Engineer: The target is a bacterial phosphoesterase: MAIASLPDTFAVRAWRRDGGRDALPPRRSSAVRIGIVSDIHADADALARVFDEMPAVDEILCAGDAVSEYEFCSETVALLAERGVHCIQGNHEAVLFGGGNPNFLDKCRREHSAESLAFLADAPATREFDFAGVRVLLTHTGLGEDEYIRPGSPRLRAFATLPYDMVCFGHTHVPFVHQAGNVTVINPGSCSQPRPPERTGTYATFDTETRQGVIHRLGER

The starting minibinder is: MVEEYIIKFFEKFSKAKNIKEGQEVTKKMLREIDDKRPDLDFDIFYQFLLQILSILFKLEEAQ

Predicted structure:
Amino acid sequence: MAIASLPDTFAVRAWRRDGGRDALPPRRSSAVRIGIVSDIHADADALARVFDEMPAVDEILCAGDAVSEYEFCSETVALLAERGVHCIQGNHEAVLFGGGNPNFLDKCRREHSAESLAFLADAPATREFDFAGVRVLLTHTGLGEDEYIRPGSPRLRAFATLPYDMVCFGHTHVPFVHQAGNVTVINPGSCSQPRPPERTGTYATFDTETRQGVIHRLGER
Amino acid sequence: MVEEYIIKFFEKFSKAKNIKEGQEVTKKMLREIDDKRPDLDFDIFYQFLLQILSILFKLEEAQ
């Protein structure tokens, strides 16, 4: 897939938080429904299943680890690009494109298009959005590098001090929704590699009007 | 225990019939230990698996 053929929604819609001259105006109060997926780990079938089962949403975010430093999947990238998913790098992409497994990266460059690799290689470590006045942080580990934040962690209280209304992250493959003061914290889990007690892949949705996050389990309609 | 994962890996790896099967066994083990859970110390074994896989990709290229 050539970059020129990607839909306009593929381009990162990053809003500056500082309110400077290049900041886009606040969105009007129309509701935006957000789909959230993470830690796909090159499983295109699992991702396709998420897209088949996900209710109608306006935007989709991926909190990283779409692939890894030992497994790459162009079909996964194509699915993300076709749906205009806003992606960040997780720890696995950072290792892959940072040269932590150079023989595998060389293999990827021979076997996959430059466009497919660039889709993830050029993704930033975090993204910030303003969806209908709701400030969103998309990040992989939550509060900082090497964090492993599970449900019930005392670290969850720290999210309340962040200048966001919703923070979504991944990494742990354990889905949850937590309210930290006025901040809704969401981990969608992994659509492909659930961790106990989860038995199936998961994803999440978030509604900017109600500020409600919901965890969805694949195969439960 | 990391030892049971090491034993499992070598039992399966020893049965691989070609370079590609060796890659798949190694990837599967990497996927099984892929989250860096604080309650499991897999770092050395994980890096070993990445090195094994790296070698197998180089050997495949040389075919």

Analyst: Every structure and outcome here comes from a computed prediction of the interface, with nothing measured in a lab.

Engineer: The first trial is D34L, in the binder's second helix. What happens?

Analyst: Predicted affinity is lower. Asp34 hydrogen-bonds to the target's His41, Tyr70 and His92, while the leucine variant cannot be placed reliably. A hydrocarbon side chain cannot make those bonds, so it probably suits this polar spot poorly.

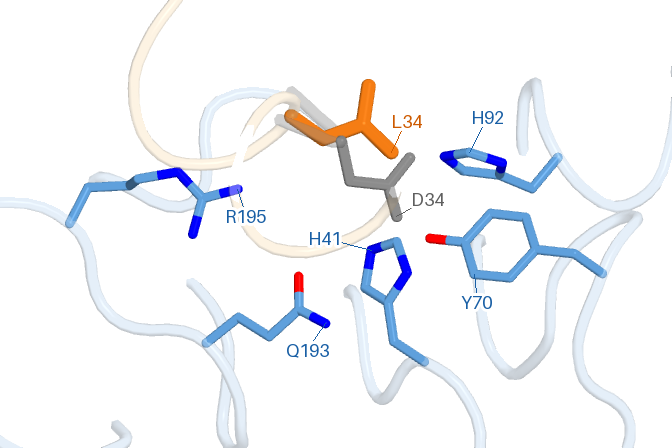
D34L near target His41, Tyr70, His92 and Arg195, with the old side chain gray, the new one orange and target residues blue. The close-ups each come from a single predicted structure, whose polar contacts are dashed; a bond that most other predictions lack is treated as absent in the text.

Engineer: What about D35N, next door?

Analyst: It ranks about the same, so the starting design remains the incumbent. Asp35 rests against target Arg195 and forms a salt bridge with it, whereas Asn35 reaches it through a backbone hydrogen bond. Elsewhere, binder Phe57 meets target Asn103, and binder Glu60 approaches the like-charged target Glu111. The lost salt bridge seems dispensable.

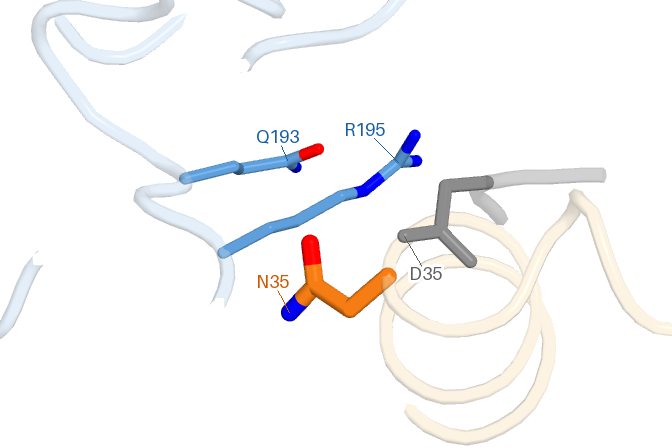
D35N beside target Gln193 and Arg195.

Engineer: And D34L together with L53R, in the third helix?

Analyst: The pair ranks worse. It removes both Asp34's hydrogen-bonding group and the leucine lying against target Tyr70, and no dependable binding arrangement emerges. D34L is unfavorable alone, so the arginine's own effect is unknown.

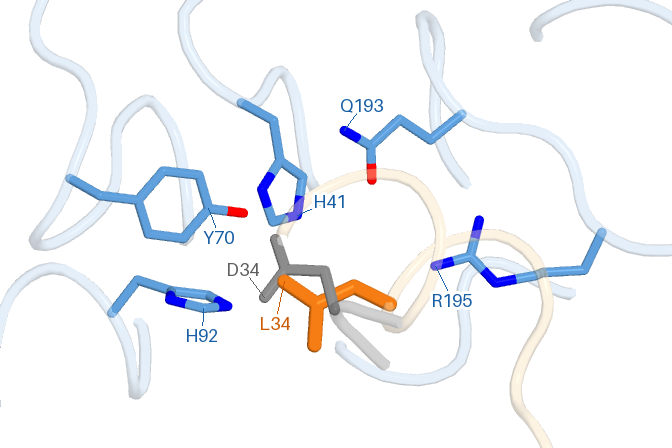
D34L from the double mutant, overlaid on the earlier pose near target His41, Tyr70 and His92.

Engineer: What does E61R do, near the end of the third helix?

Analyst: The modelled interface deteriorates. Glu61 lies against target Arg110 in a salt bridge, and the variant's position is uncertain. Reversing the charge presumably turns attraction into repulsion.

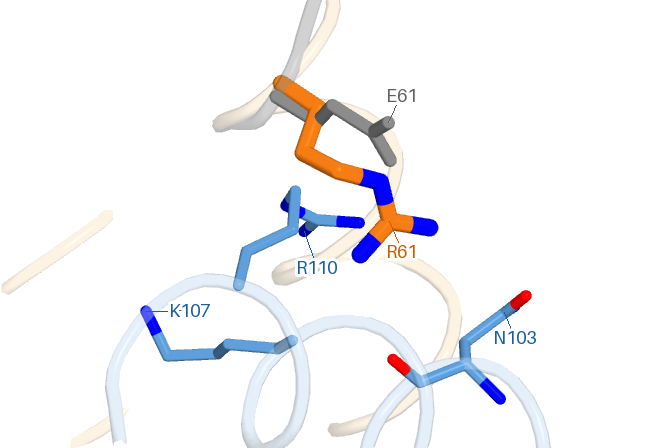
E61R overlaid on the earlier pose, with target Asn103, Lys107 and Arg110.

Engineer: How does K27N fare, in the second helix?

Analyst: It ranks worse. Lys27 only grazes target Tyr70 and Glu71, yet the asparagine variant has no trustworthy placement. Losing a positive charge near Glu71 might matter, but such faint contacts leave the result unexplained.

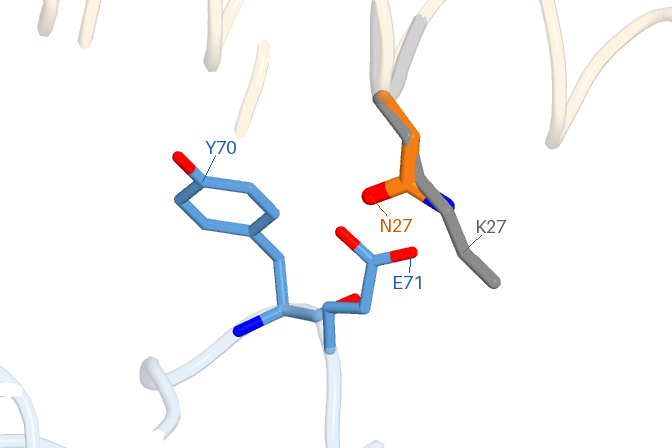
K27N overlaid on the earlier pose, beside target Tyr70 and Glu71.

Engineer: What about L53E?

Analyst: Predicted affinity drops. Leu53 sits against target Tyr70, and with glutamate the prediction settles on no clear complex. A carboxylate is probably a poor substitute for a hydrophobic side chain beside that ring.

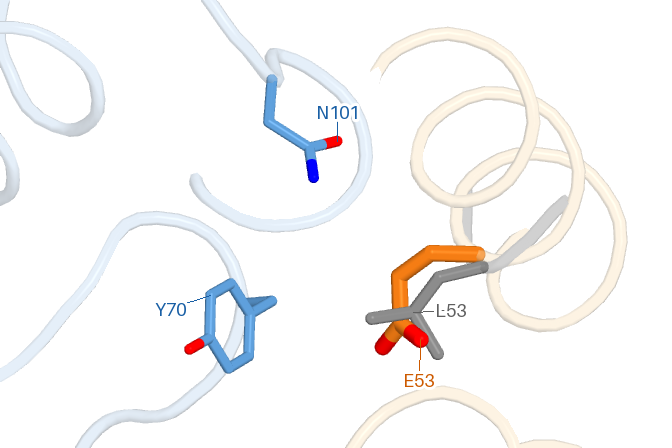
L53E overlaid on the earlier pose, near target Tyr70 and Asn101.

Engineer: And R37I, in the second helix?

Analyst: That ranks below the incumbent. Arg37 merely brushes target Tyr148, and the isoleucine variant docks without confidence. The contacts offer no clear reason.

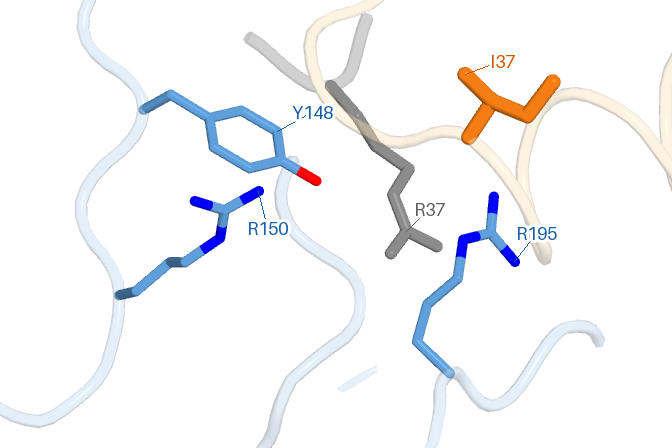
R37I overlaid on the earlier pose, with target Tyr148, Arg150 and Arg195.

Engineer: What comes of combining E60Q and E61Y, in the third helix?

Analyst: Expected affinity is lower. The glutamates form salt bridges with target Lys107 and Arg110, respectively, and the variant has no reliable pose. Neutralizing both likely costs attraction to this basic patch, though the trial cannot separate the mutations.

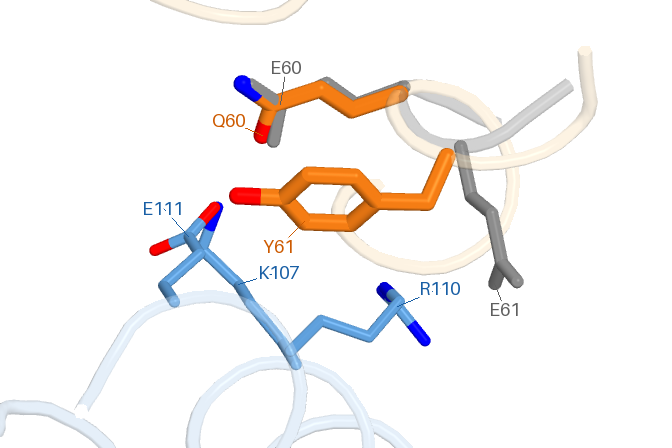
E60Q and E61Y overlaid on the earlier pose, near target Lys107, Arg110 and Glu111.

Engineer: How about S54N, in the same helix?

Analyst: The modelled interface improves greatly, and this becomes the incumbent. Ser54 already hydrogen-bonds to target Asn103 through backbone and side chain. Asn54 keeps those bonds, adds one to Asn103's backbone, and nestles against target Pro102 and Asn103. The longer amide, both donor and acceptor, seems to fit better. Elsewhere, binder Asp34 trades its bond to target Tyr70 for a salt bridge with Arg195, and binder Tyr46 gains a hydrogen bond to target Glu69.

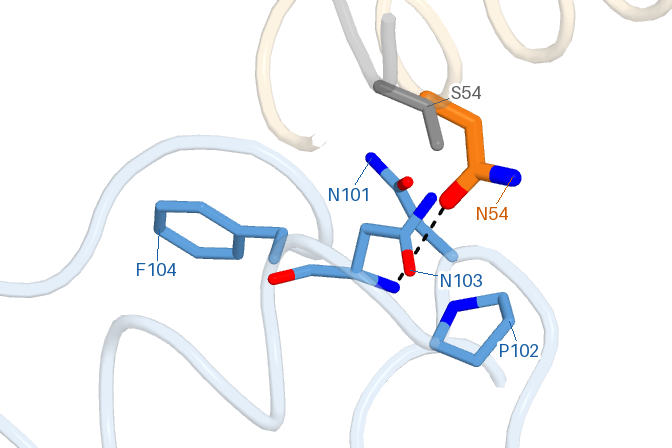
S54N with target Asn101, Pro102, Asn103 and Phe104.

Engineer: With Asn54 in place, what does F57Y do, a turn further along?

Analyst: Predicted affinity is higher, so the mutation is kept. Both rings lie against target Asn103, Phe104 and Lys107. The hydroxyl may suit these partly polar surroundings, but no new contact accounts for the gain.

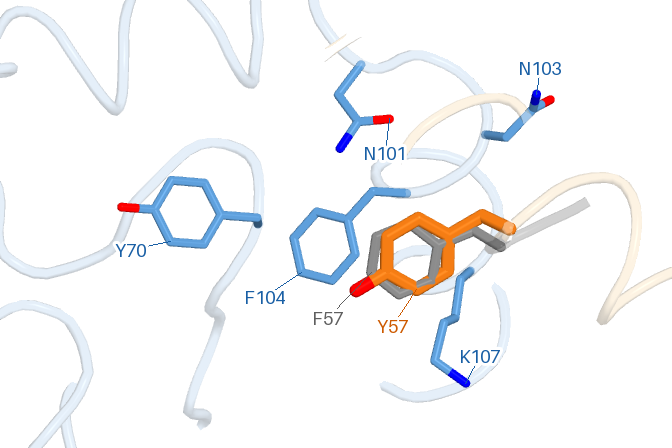
F57Y among target Tyr70, Asn103, Phe104 and Lys107.

Engineer: And K58N with E60Q, also in the third helix?

Analyst: Together they rank far worse. In the incumbent, Lys58 touches target Asn103 and Glu60 pairs with target Lys107, while the variant cannot be confidently positioned. The missing salt bridge is a plausible cause, but neither mutation is isolated.

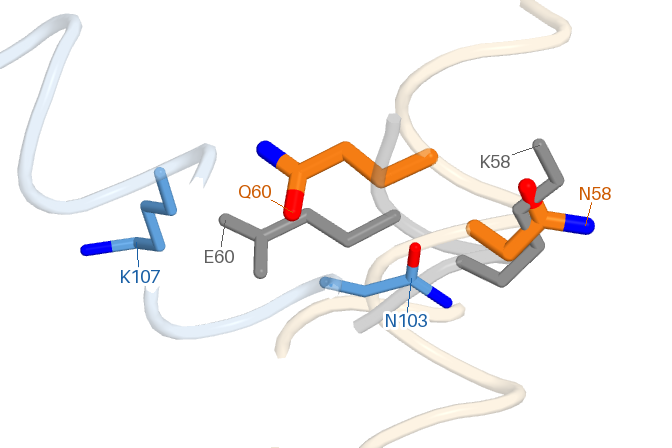
K58N and E60Q beside target Asn103 and Lys107.

Engineer: What happens with Y57D?

Analyst: Predicted affinity is essentially unchanged, and Tyr57 stays. Of the ring's target partners, aspartate retains only Lys107. Binder Asn54 also loses its contact with target Pro102 and its backbone-mediated bonds with Asn103. However, binder Lys27 and Arg31 gain contacts with target Glu71 and Gln193, respectively, and binder Asp34 gains a backbone hydrogen bond to target Tyr148. These gains may offset the losses.

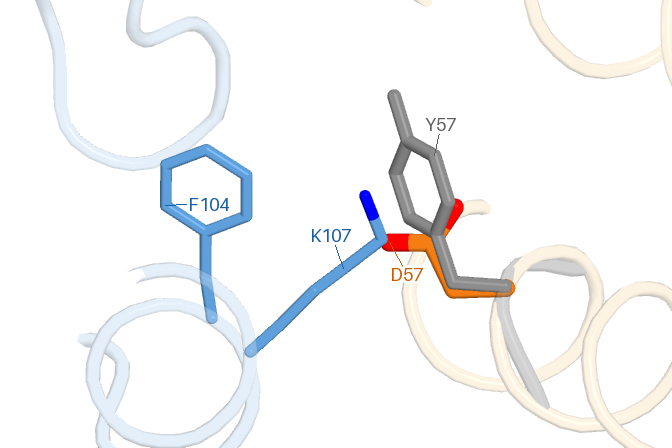
Y57D next to target Phe104 and Lys107.

Engineer: How does E60D compare?

Analyst: The modelled interface deteriorates sharply. Glu60's salt bridge to target Lys107 disappears, leaving Asp60 without a lasting contact, and binder Asp34 loses its bridge to target Arg195. Aspartate has the same charge but is one carbon shorter, which suggests that reach matters.

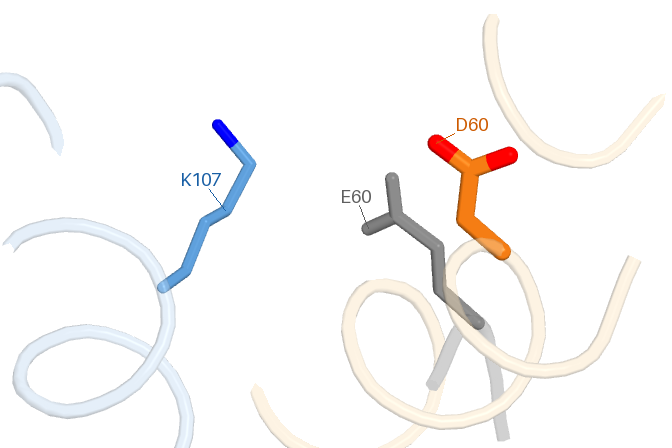
E60D with target Lys107.

Engineer: And E61Y by itself?

Analyst: Predicted affinity is much lower. Tyrosine cannot replace Glu61's salt bridge with target Arg110, and the complex becomes uncertain. Taken with E61R, this points to a preference for negative charge here.

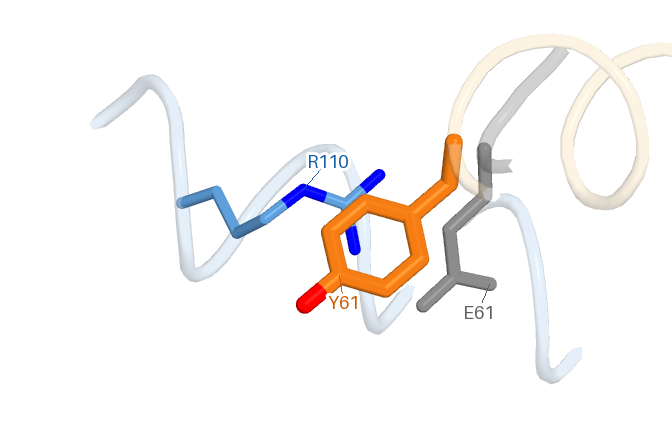
E61Y with target Arg110.

Engineer: What about P38Q, in the loop between the second and third helices, together with K58L?

Analyst: The pair ranks better and becomes the incumbent. Gln38 rests on target Tyr148 as proline does, and Leu58 takes over lysine's contact with target Asn103. Glutamine might relax the loop, or leucine might fit more snugly, but the partners are unchanged and neither mutation can take the credit alone.

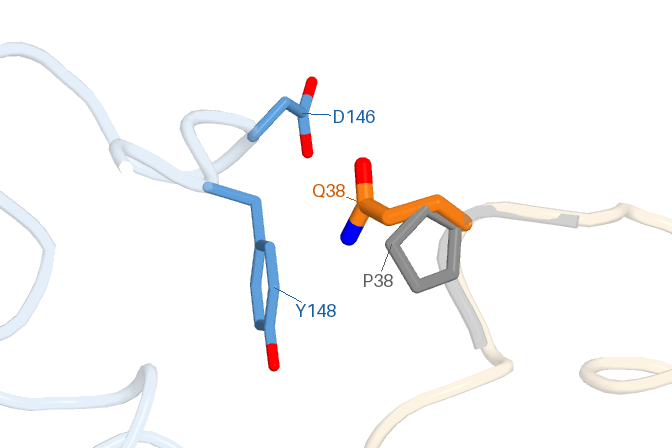
P38Q near target Asp146 and Tyr148.

Engineer: How do L53V and E60A fare together?

Analyst: They rank far worse. Valine only skims target Tyr70, where leucine sits against it, and alanine loses the salt bridge to target Lys107. Binder Asn54 gives up target Pro102 and its backbone-mediated bonds with Asn103, gaining a bond to target Asn101. Binder Leu50 now touches target Tyr70 and binder Tyr57 bonds to its backbone, apparently without compensating. E60D makes the lost bridge a likely contributor, but each mutation's share is unknown.

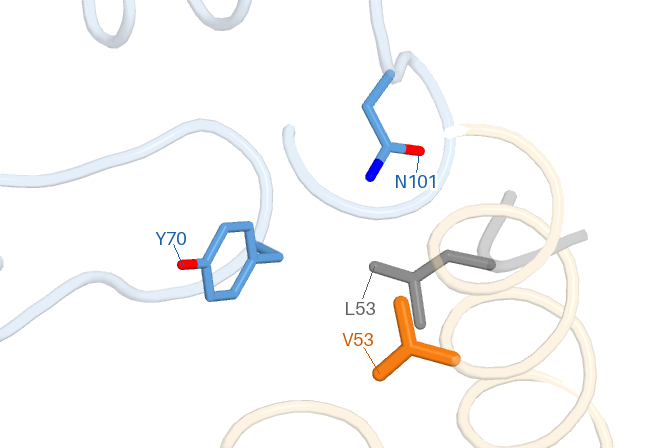
L53V beside target Tyr70 and Asn101.

Engineer: Which design is best overall?

Analyst: The one carrying S54N, F57Y, P38Q and K58L, which ranks far better than the start and has a confidently predicted interface: MVEEYIIKFFEKFSKAKNIKEGQEVTKKMLREIDDKRQDLDFDIFYQFLLQILNILYLLEEAQ

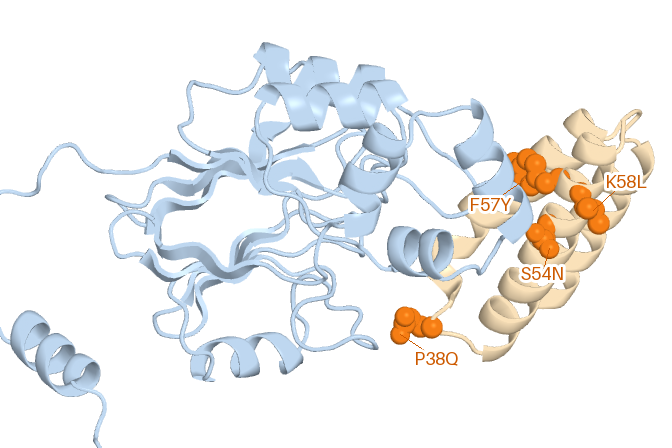
The final complex, with the target pale blue, the binder pale orange and the P38Q, S54N, F57Y and K58L side chains as orange spheres.

Engineer: So what does this target want from a binder?

Analyst: The predictions favor asparagine at binder position 54, bonding with target Asn103, and glutamates at 60 and 61, reaching target Lys107 and Arg110. They also favor aspartate at 34, facing target His92 and Arg195, and hydrophobic leucine at 53. That leucine joins binder Lys27, Leu30 and Arg31 around target Tyr70. Binder Arg31 also pairs with target Glu71, and binder Tyr46 and Leu50 meet target Glu69, though no trial varies those three.

At binder position 57, tyrosine ranks above phenylalanine, yet aspartate does about as well, so a ring appears optional. Position 35 tolerates a neutral amide, and Gln38 and Leu58 are favored as a pair.

The predictions argue against shortening the binder's Glu60, removing or reversing Glu61's charge, and putting leucine at 34 or an acid at 53. They also disfavor K27N and R37I, so a residue with little target contact is not necessarily free to change.